The target was a nucleotidyltransferase domain-containing protein from Cyanophyceae: MLKNIKLPMVEIAQFCQRWNLTEFALFGSVLRDDFCSDSSDIDVMIQFHPDAYAAFKGLDYFGALDQMEAELKSLFARDVDIIVRSSIEKSPNYLRRREILSTAKVIYDSSGSSRSV

The starting binder was a nanobody, numbered sequentially rather than by an antibody scheme: DVQLVESGGGVVQPGGSLRLSCVASGYTVSDLVTGWYRQAPGKEREKVAHILPDGSTHYADSAKGRFTISRDESKNTVYLQMNSLRPEDTAAYYCRALEVEYFQSYWGQGTLVTVSS

Here is the predicted structure of the unmutated complex.
């Protein structure tokens, strides 16, 4: 259990199923003592199932992003910053990449924590 | 990683024009979906225009006929030409980019536009 927030695990799993995600992780200040409960954004790292990318063709890409962010803002009652694991893994910024990948806490994994896989 | 730096905001009288610039680094701008959002005080952030990798452009109804989004690949820059400005166009304007391979988005820090007599 995270000390800074209560996690809506059922709703997170439903979100991951709707968007065909294989992973949902938290990182950043929400995992640390410097988190401000009334002002801090939530940092989230996700990973899309490979099939999810084909579904984005022909869509309003920014419309899909706006919807994902709105759903997470409703779930966490605050703004949420989303990054994608595969994008971070290719990042040339090795300090940021190392910190995020070594400290992120996976809270949904389709291989071990979801019936939708 | 993509970094986005906006410029070109300022104070202008109704009926005037401004050209906003968004310089991208860390990725080739022709491989991004790039757009402009704006947020007036007390309002929700809204998309104004975007340009796809293939060069096709899309506009919100409030921007059609007055604003033009364009791209200069040699400068890795996306522009928003704003003409016939009205007081209701007063807002912070944000550049947003989406890297489509991993569906990763990035925001600029914003540039302020004030339209007042």
């Amino acid at each position: 259990m995270l000390k800074n927030i209560k996690l809506p695990m059922v709703e997170i799993a439903q979100f991951c199923q709707r968007w065909n995600l294989t992973e949902f992780a938290l990182f950043g200040s929400v995992l640390r003592d410097d988190f401000c409960s009334d002002s801090s954004d939530i940092d989230v790292m996700i990973q899309f199932h490979p099939d999810a990318y084909a579904a984005f063709k022909g869509l309003d890409y920014f419309g899909a992003l706006d919807q994902m962010e709105a759903e997470l803002k409703s779930l966490f009652a605050r703004d949420v910053d989303i990054i994608v694991r595969s994008s971070i893994e290719k990042s040339p910024n090795y300090l940021r990449r190392r910190e995020i990948l070594s400290t992120a806490k996976v809270i949904y994994d389709s291989s071990g924590s979801s019936r939708s896989v | 990683d993509v970094q986005l730096v906006e410029s070109g905001g300022g104070v202008v009288q109704p009926g005037g024009s401004l050209r906003l610039s968004c310089v991208a680094s860390g990725y080739t701008v022709s491989d991004l979906v790039t757009g402009w959002y704006r947020q007036a005080p007390g309002k929700e952030r809204e998309k104004v225009a975007h340009i796809l990798p293939d060069g096709s452009t899309h506009y919100a109804d409030s921007a059609k006929g007055r604003f033009t989004i364009s791209r200069d690949e040699s400068k890795n820059t996306v522009y928003l030409q704003m003409n016939s400005l009205r007081p209701e166009d007063t807002a912070a304007y944000y550049c947003r980019a989406l890297e489509v391979e991993y569906f990763q988005s990035y925001w600029g820090q914003g540039t302020l536009v004030t339209v007042s007599s």

The site included a nonpolar patch formed by the target's Phe48, Phe56, Tyr61, Phe62 and Leu65, the acidic Asp60, Asp66 and Glu69, and a stretch from Ile83 to Ser91. The binder met it with CDR3, helped by CDR1, CDR2 and the framework. All structures and outcomes here were computed, not measured, and real binding may differ. Each design was compared with its parent, the best design up to that point.

Predicted affinity for the L98D, Y106R design fell sharply. The binder's Leu98 had rested against the target's Tyr61, Phe62 and Leu65, and its Tyr106 had hydrogen-bonded to the target's Ser87. No reliable pose remained. Burying a charge among nonpolar side chains was a plausible cause, though the two replacements were not separated.

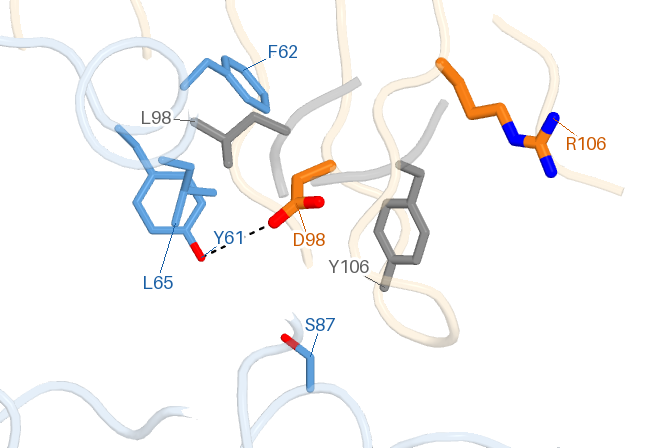
L98D and Y106R near Tyr61, Phe62, Leu65 and Ser87, with old side chains gray, new ones orange and target residues blue. Dashes in these pictures mark polar contacts in a single prediction; a bond that most other predictions lack is treated as absent in the text.

The modelled interaction of the L98F, Y102T design was far weaker than the parent's, with no dependable pose. Phenylalanine may have crowded position 98, or threonine may have been too small to replace the binder's Tyr102 against the target's Ser86, Ser87 and Lys90.

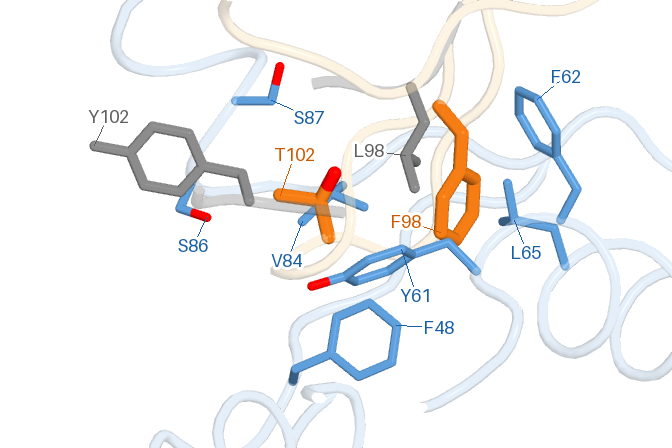
L98F and Y102T on the parent's pose, near target Tyr61, Phe62, Leu65, Ser86 and Ser87.

With V33P, the binder was predicted to rank far below the parent. Its Val33 in CDR1 had touched the target's Tyr61 and Phe62, and the proline variant could not be placed with confidence. Proline restricts the backbone, which perhaps did not suit the loops as they stood.

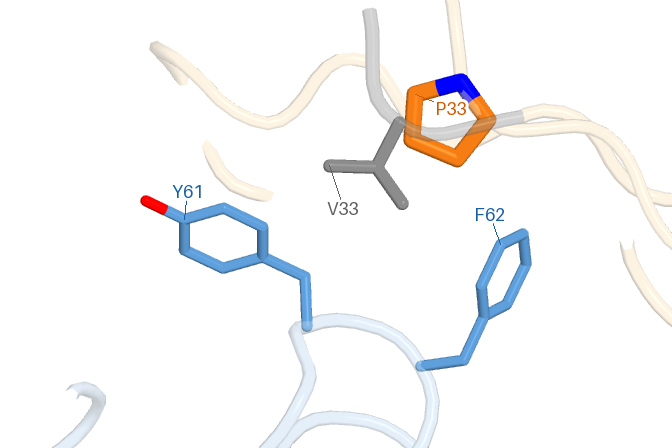
V33P beside target Tyr61 and Phe62.

For R96P, computed binding worsened greatly, leaving no trustworthy pose. The binder's Arg96 in CDR3 had done two jobs, lying against the target's Phe62 and Leu65 and forming salt bridges with Asp66 and Glu69. Proline has neither the reach nor the charge for this.

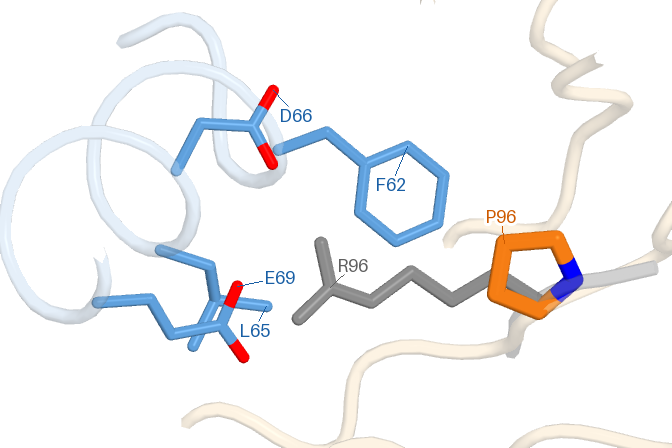
R96P on the parent's pose, with target Phe62, Leu65, Asp66 and Glu69.

Predicted affinity for Y102I dropped steeply, and the pose became uncertain. Because this replacement came alone, it suggested that a flat ring covered the target's Ser86, Ser87 and Lys90 better than a branched aliphatic side chain could.

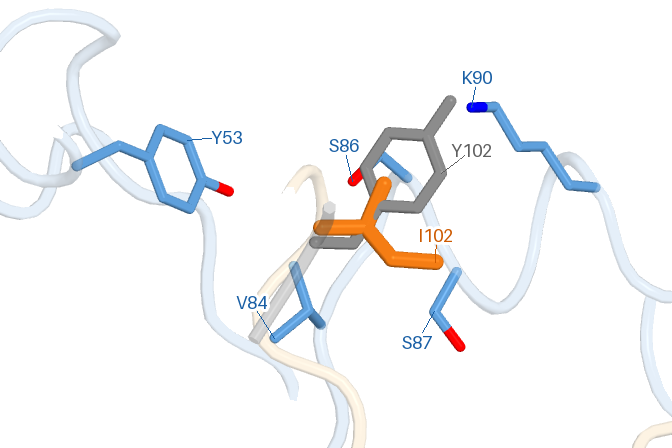
Y102I near target Ser86, Ser87 and Lys90.

The modelled interaction of the P53R, L98I, Y102F design gained strength, making it the new parent. The binder's Ile98 and Phe102 kept their predecessors' contacts, so the tyrosine hydroxyl seemed dispensable. Position 53 in CDR2 made no lasting contact before or after, while the binder's Phe103 exchanged the target's Leu65 for Tyr53. No single replacement could be credited.

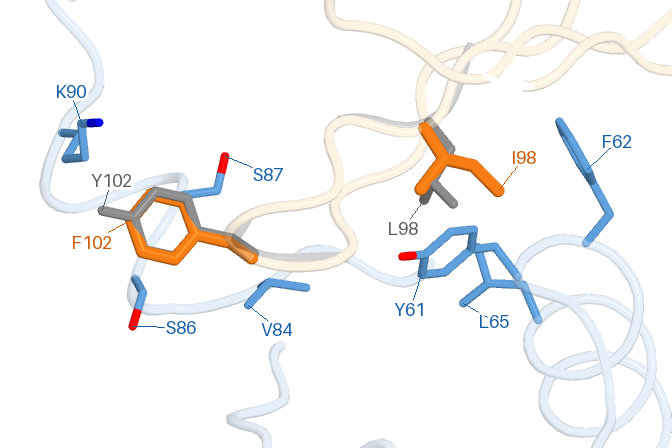
Y102F and L98I with target Tyr61, Phe62, Leu65, Ser86, Ser87 and Lys90.

With R96E, the binder was expected to rank far below the parent, and no convincing pose emerged. Reversing the charge opposite the target's Asp66 and Glu69 probably turned attraction into repulsion.

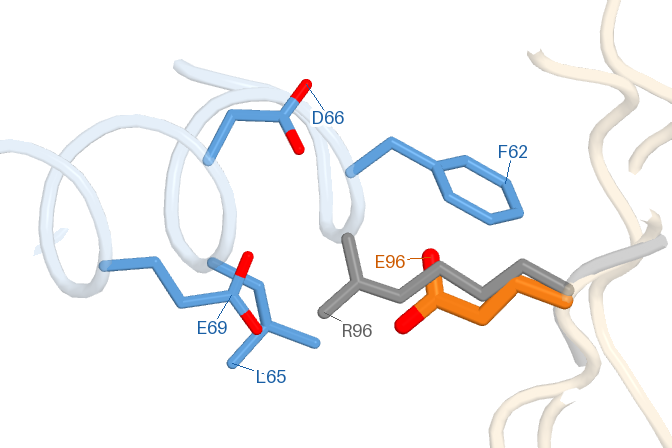
R96E on the parent's pose, with target Phe62, Leu65, Asp66 and Glu69.

For T34V, F103L and Q104Y together, computed binding was much worse, without a reliable pose. In the binder, Thr34 had only grazed the target's Phe62, while Phe103 had sat among Phe48, Tyr53, Phe56 and Tyr61. The binder's Gln104 had touched the target's Ile83 and Ser87 and hydrogen-bonded to the Val84 backbone, an arrangement a bulky tyrosine might disrupt.

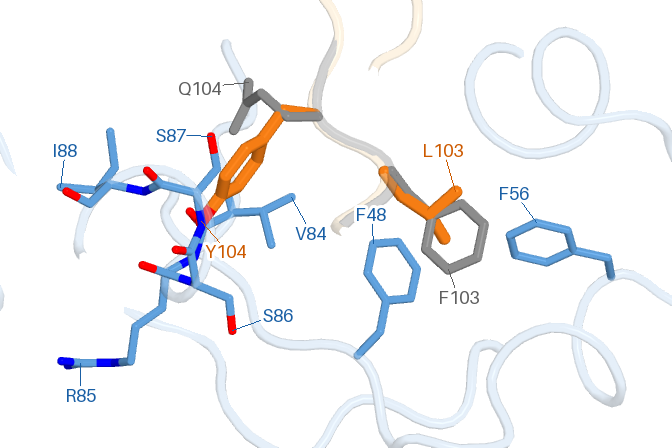
F103L and Q104Y on the parent's pose, near target Phe48, Phe56, Val84 and Ser87.

Predicted affinity for the G35H, F103P design plunged, and its placement was unresolved. The binder's Gly35 had just brushed the target's Phe62, perhaps leaving little room for histidine. Proline at 103 may also have bent CDR3 or underfilled the target's aromatic pocket.

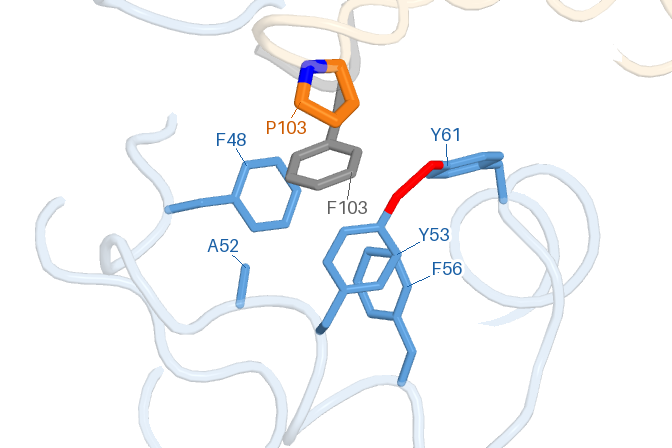
F103P on the parent's pose, among target Phe48, Tyr53, Phe56 and Tyr61.

The modelled interaction of the T28P, F103L design was stronger, and it became the parent. The binder's Leu103 reached the same four target aromatics as phenylalanine had, so that pocket did not demand a ring. Neither threonine nor proline at 28 in CDR1 held a target contact, and the contacts did not explain the gain.

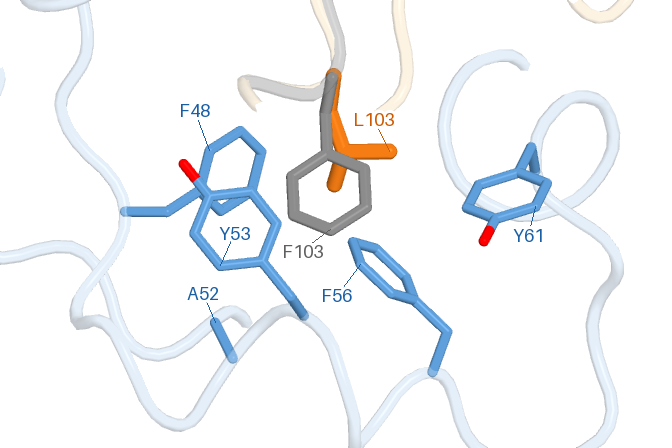
F103L among target Phe48, Tyr53, Phe56 and Tyr61.

With G35F and Q104E, the binder was predicted to rank far below the parent, and it adopted a different pose. Its Phe35 pressed on the target's Phe62 and Asp66. Its Glu104 gave up the glutamine's contacts with Ile83, Val84 and Ser87 for a salt bridge to the target's own Arg96. Attractive new contacts did not guarantee a better complex.

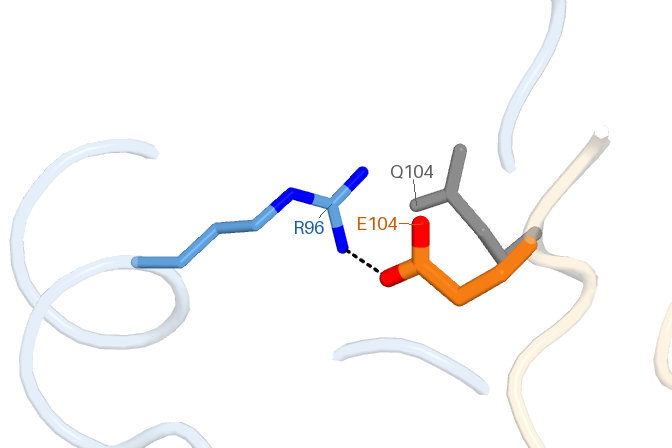
Q104E and target Arg96, with the parent laid onto the new pose.

For V100K, F102G and L103F, computed binding deteriorated badly, and no firm pose was found. The binder's Val100, which had touched the target's Tyr61, became charged, and glycine removed the ring facing Ser86, Ser87 and Lys90. Phe103 had served in earlier parents, making it the least likely cause.

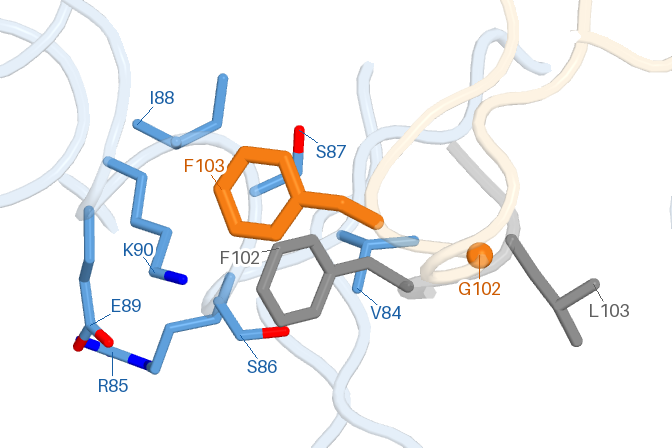
L103F and F102G on the parent's pose, along target Val84 to Lys90.

Predicted affinity for Q104M fell heavily, with the pose left in doubt. Methionine is close to glutamine in size but lacks its amide, so the hydrogen bond to the target's Val84 backbone probably mattered.

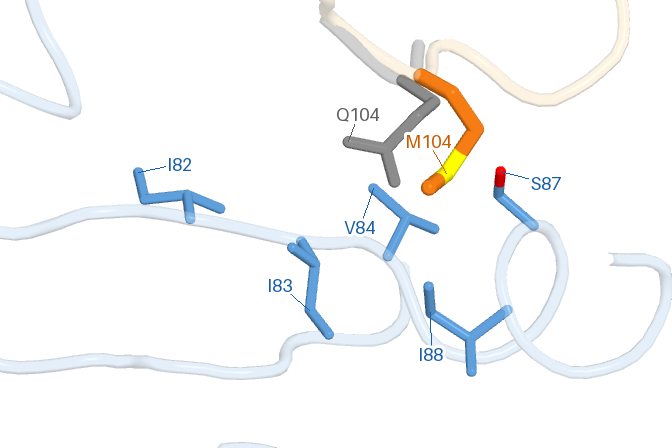
Q104M on the parent's pose, near target Ile83, Val84 and Ser87.

The modelled interaction of V33P, now made in the current parent, gained strength, and the replacement was carried forward. The binder's Pro33 kept valine's contacts with the target's Tyr61 and Phe62. In CDR2, Leu52 newly met the target's Asp60 and Phe62, and Arg53 hydrogen-bonded to Tyr61, although framework Lys47 lost its salt bridge to Asp60. The same replacement had fared very poorly in the starting design, so its effect apparently depended on the intervening changes.

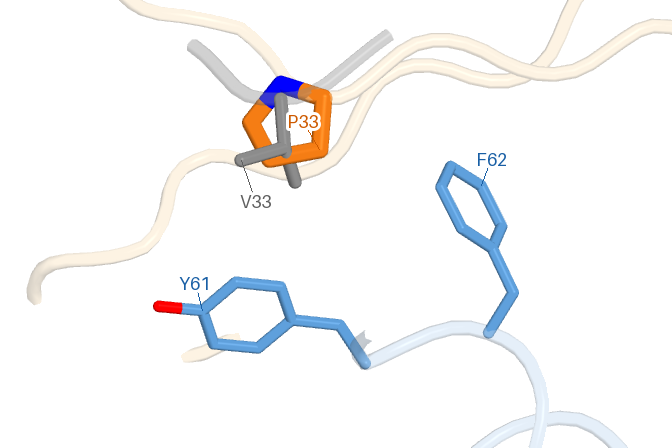
V33P beside target Tyr61 and Phe62.

With R96S, the binder was expected to rank far below the parent and had no credible pose. Serine brings neither proline's rigidity nor glutamate's charge, which suggested that losing arginine's salt bridges and packing was damaging in itself.

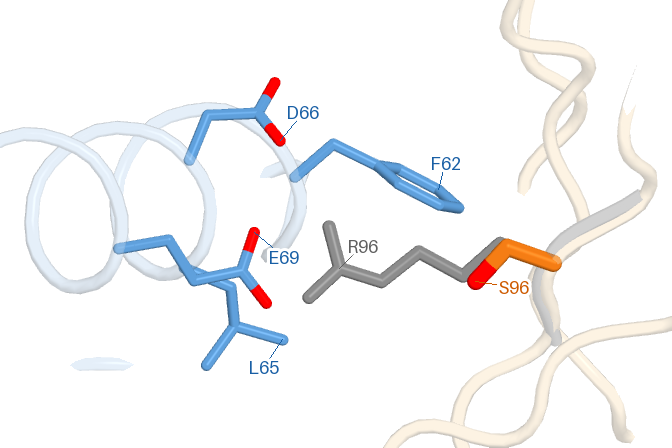
R96S on the parent's pose, with target Phe62, Leu65, Asp66 and Glu69.

For R53G, computed binding held about level, and the parent was retained. The hydrogen bond to the target's Tyr61 disappeared, as did contacts from the binder's His50 and Leu52 to Asp60. These interactions evidently contributed little on balance.

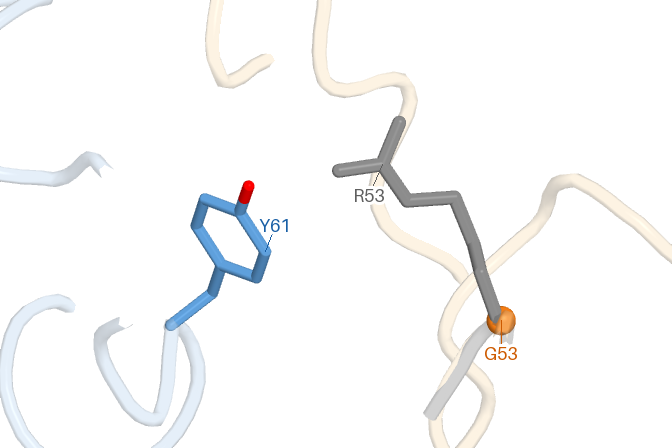
R53G beside target Tyr61.

Predicted affinity for the T34M, R96Y, F102Y design dropped sharply, with no settled pose. Tyr102 had been tolerated before, and the binder's Thr34 had scarcely met the target. The likeliest cause was Tyr96, which could not form salt bridges with the target's Asp66 and Glu69.

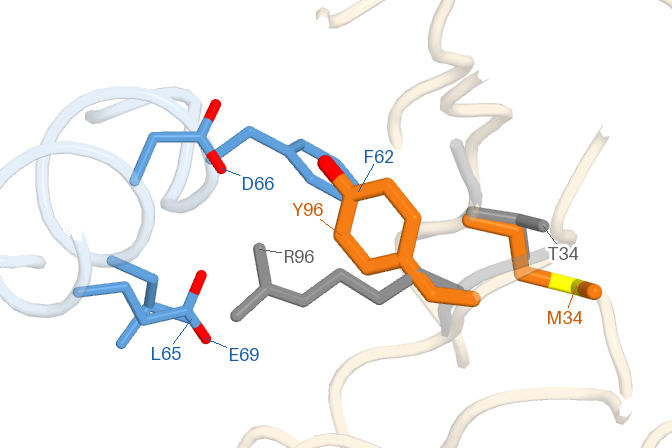
R96Y and T34M on the parent's pose, with target Phe62, Leu65, Asp66 and Glu69.

The modelled interaction of I98D was far weaker than the parent's, and its pose was unreliable. Here aspartate at 98 came alone, supporting the inference that the target's Tyr61, Phe62 and Leu65 needed a nonpolar partner to repay the loss of surrounding water.

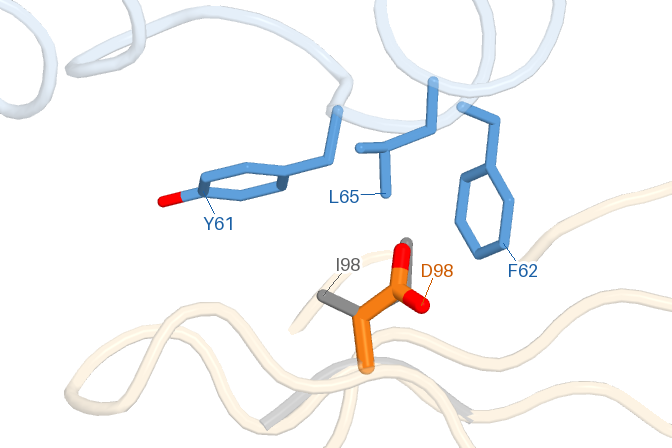
I98D on the parent's pose, with target Tyr61, Phe62 and Leu65.

With T34S, L52S and R96Y, the binder was predicted to rank far below the parent and could not be placed reliably. Serine at 34 altered only a marginal contact, but at 52 it removed the leucine that had lain against the target's Asp60 and Phe62. Losing the binder's Arg96 again may have been enough by itself.

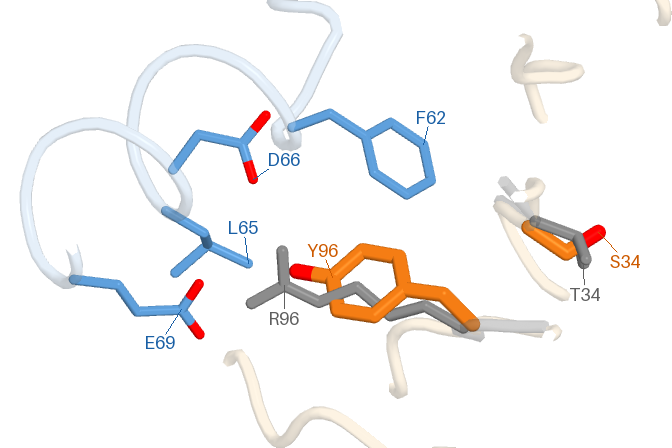
R96Y and T34S on the parent's pose, with target Phe62, Leu65, Asp66 and Glu69.

The best design carried T28P, V33P, P53R, L98I, Y102F and F103L, and was predicted to bind far better than the start, with a confidently modelled interface: DVQLVESGGGVVQPGGSLRLSCVASGYPVSDLPTGWYRQAPGKEREKVAHILRDGSTHYADSAKGRFTISRDESKNTVYLQMNSLRPEDTAAYYCRAIEVEFLQSYWGQGTLVTVSS

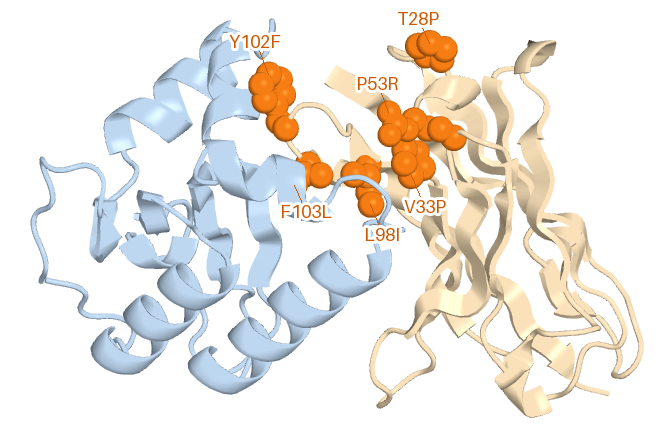
The final complex, with the target pale blue, the binder pale orange and side chains differing from the start as orange spheres.

Overall, the predictions favored nonpolar cover for the target's Tyr61, Phe62 and Leu65, with polar anchors on either side. In the binder, that meant isoleucine or leucine at 98, supported by Val100 and by Pro33, which helped only in the later background. Leucine or phenylalanine at 103 filled the target's aromatic pocket, and a ring at 102 suited Ser86, Ser87 and Lys90. The anchors were the binder's Arg96, paired with the target's Asp66 and Glu69, and Gln104, bonded to the Val84 backbone. The framework added untested contacts, including Tyr37 to the target's Asp66 and Glu44 to Lys73, though Glu44 also lay near the like-charged Asp79. Binder position 53 was forgiving.

The predictions disfavored every substitute tried for the binder's Arg96 or Gln104, an acid at 98 and a nonaromatic residue at 102. Bulky side chains at 35 also appeared only in poorly ranked designs, although never as the sole replacement.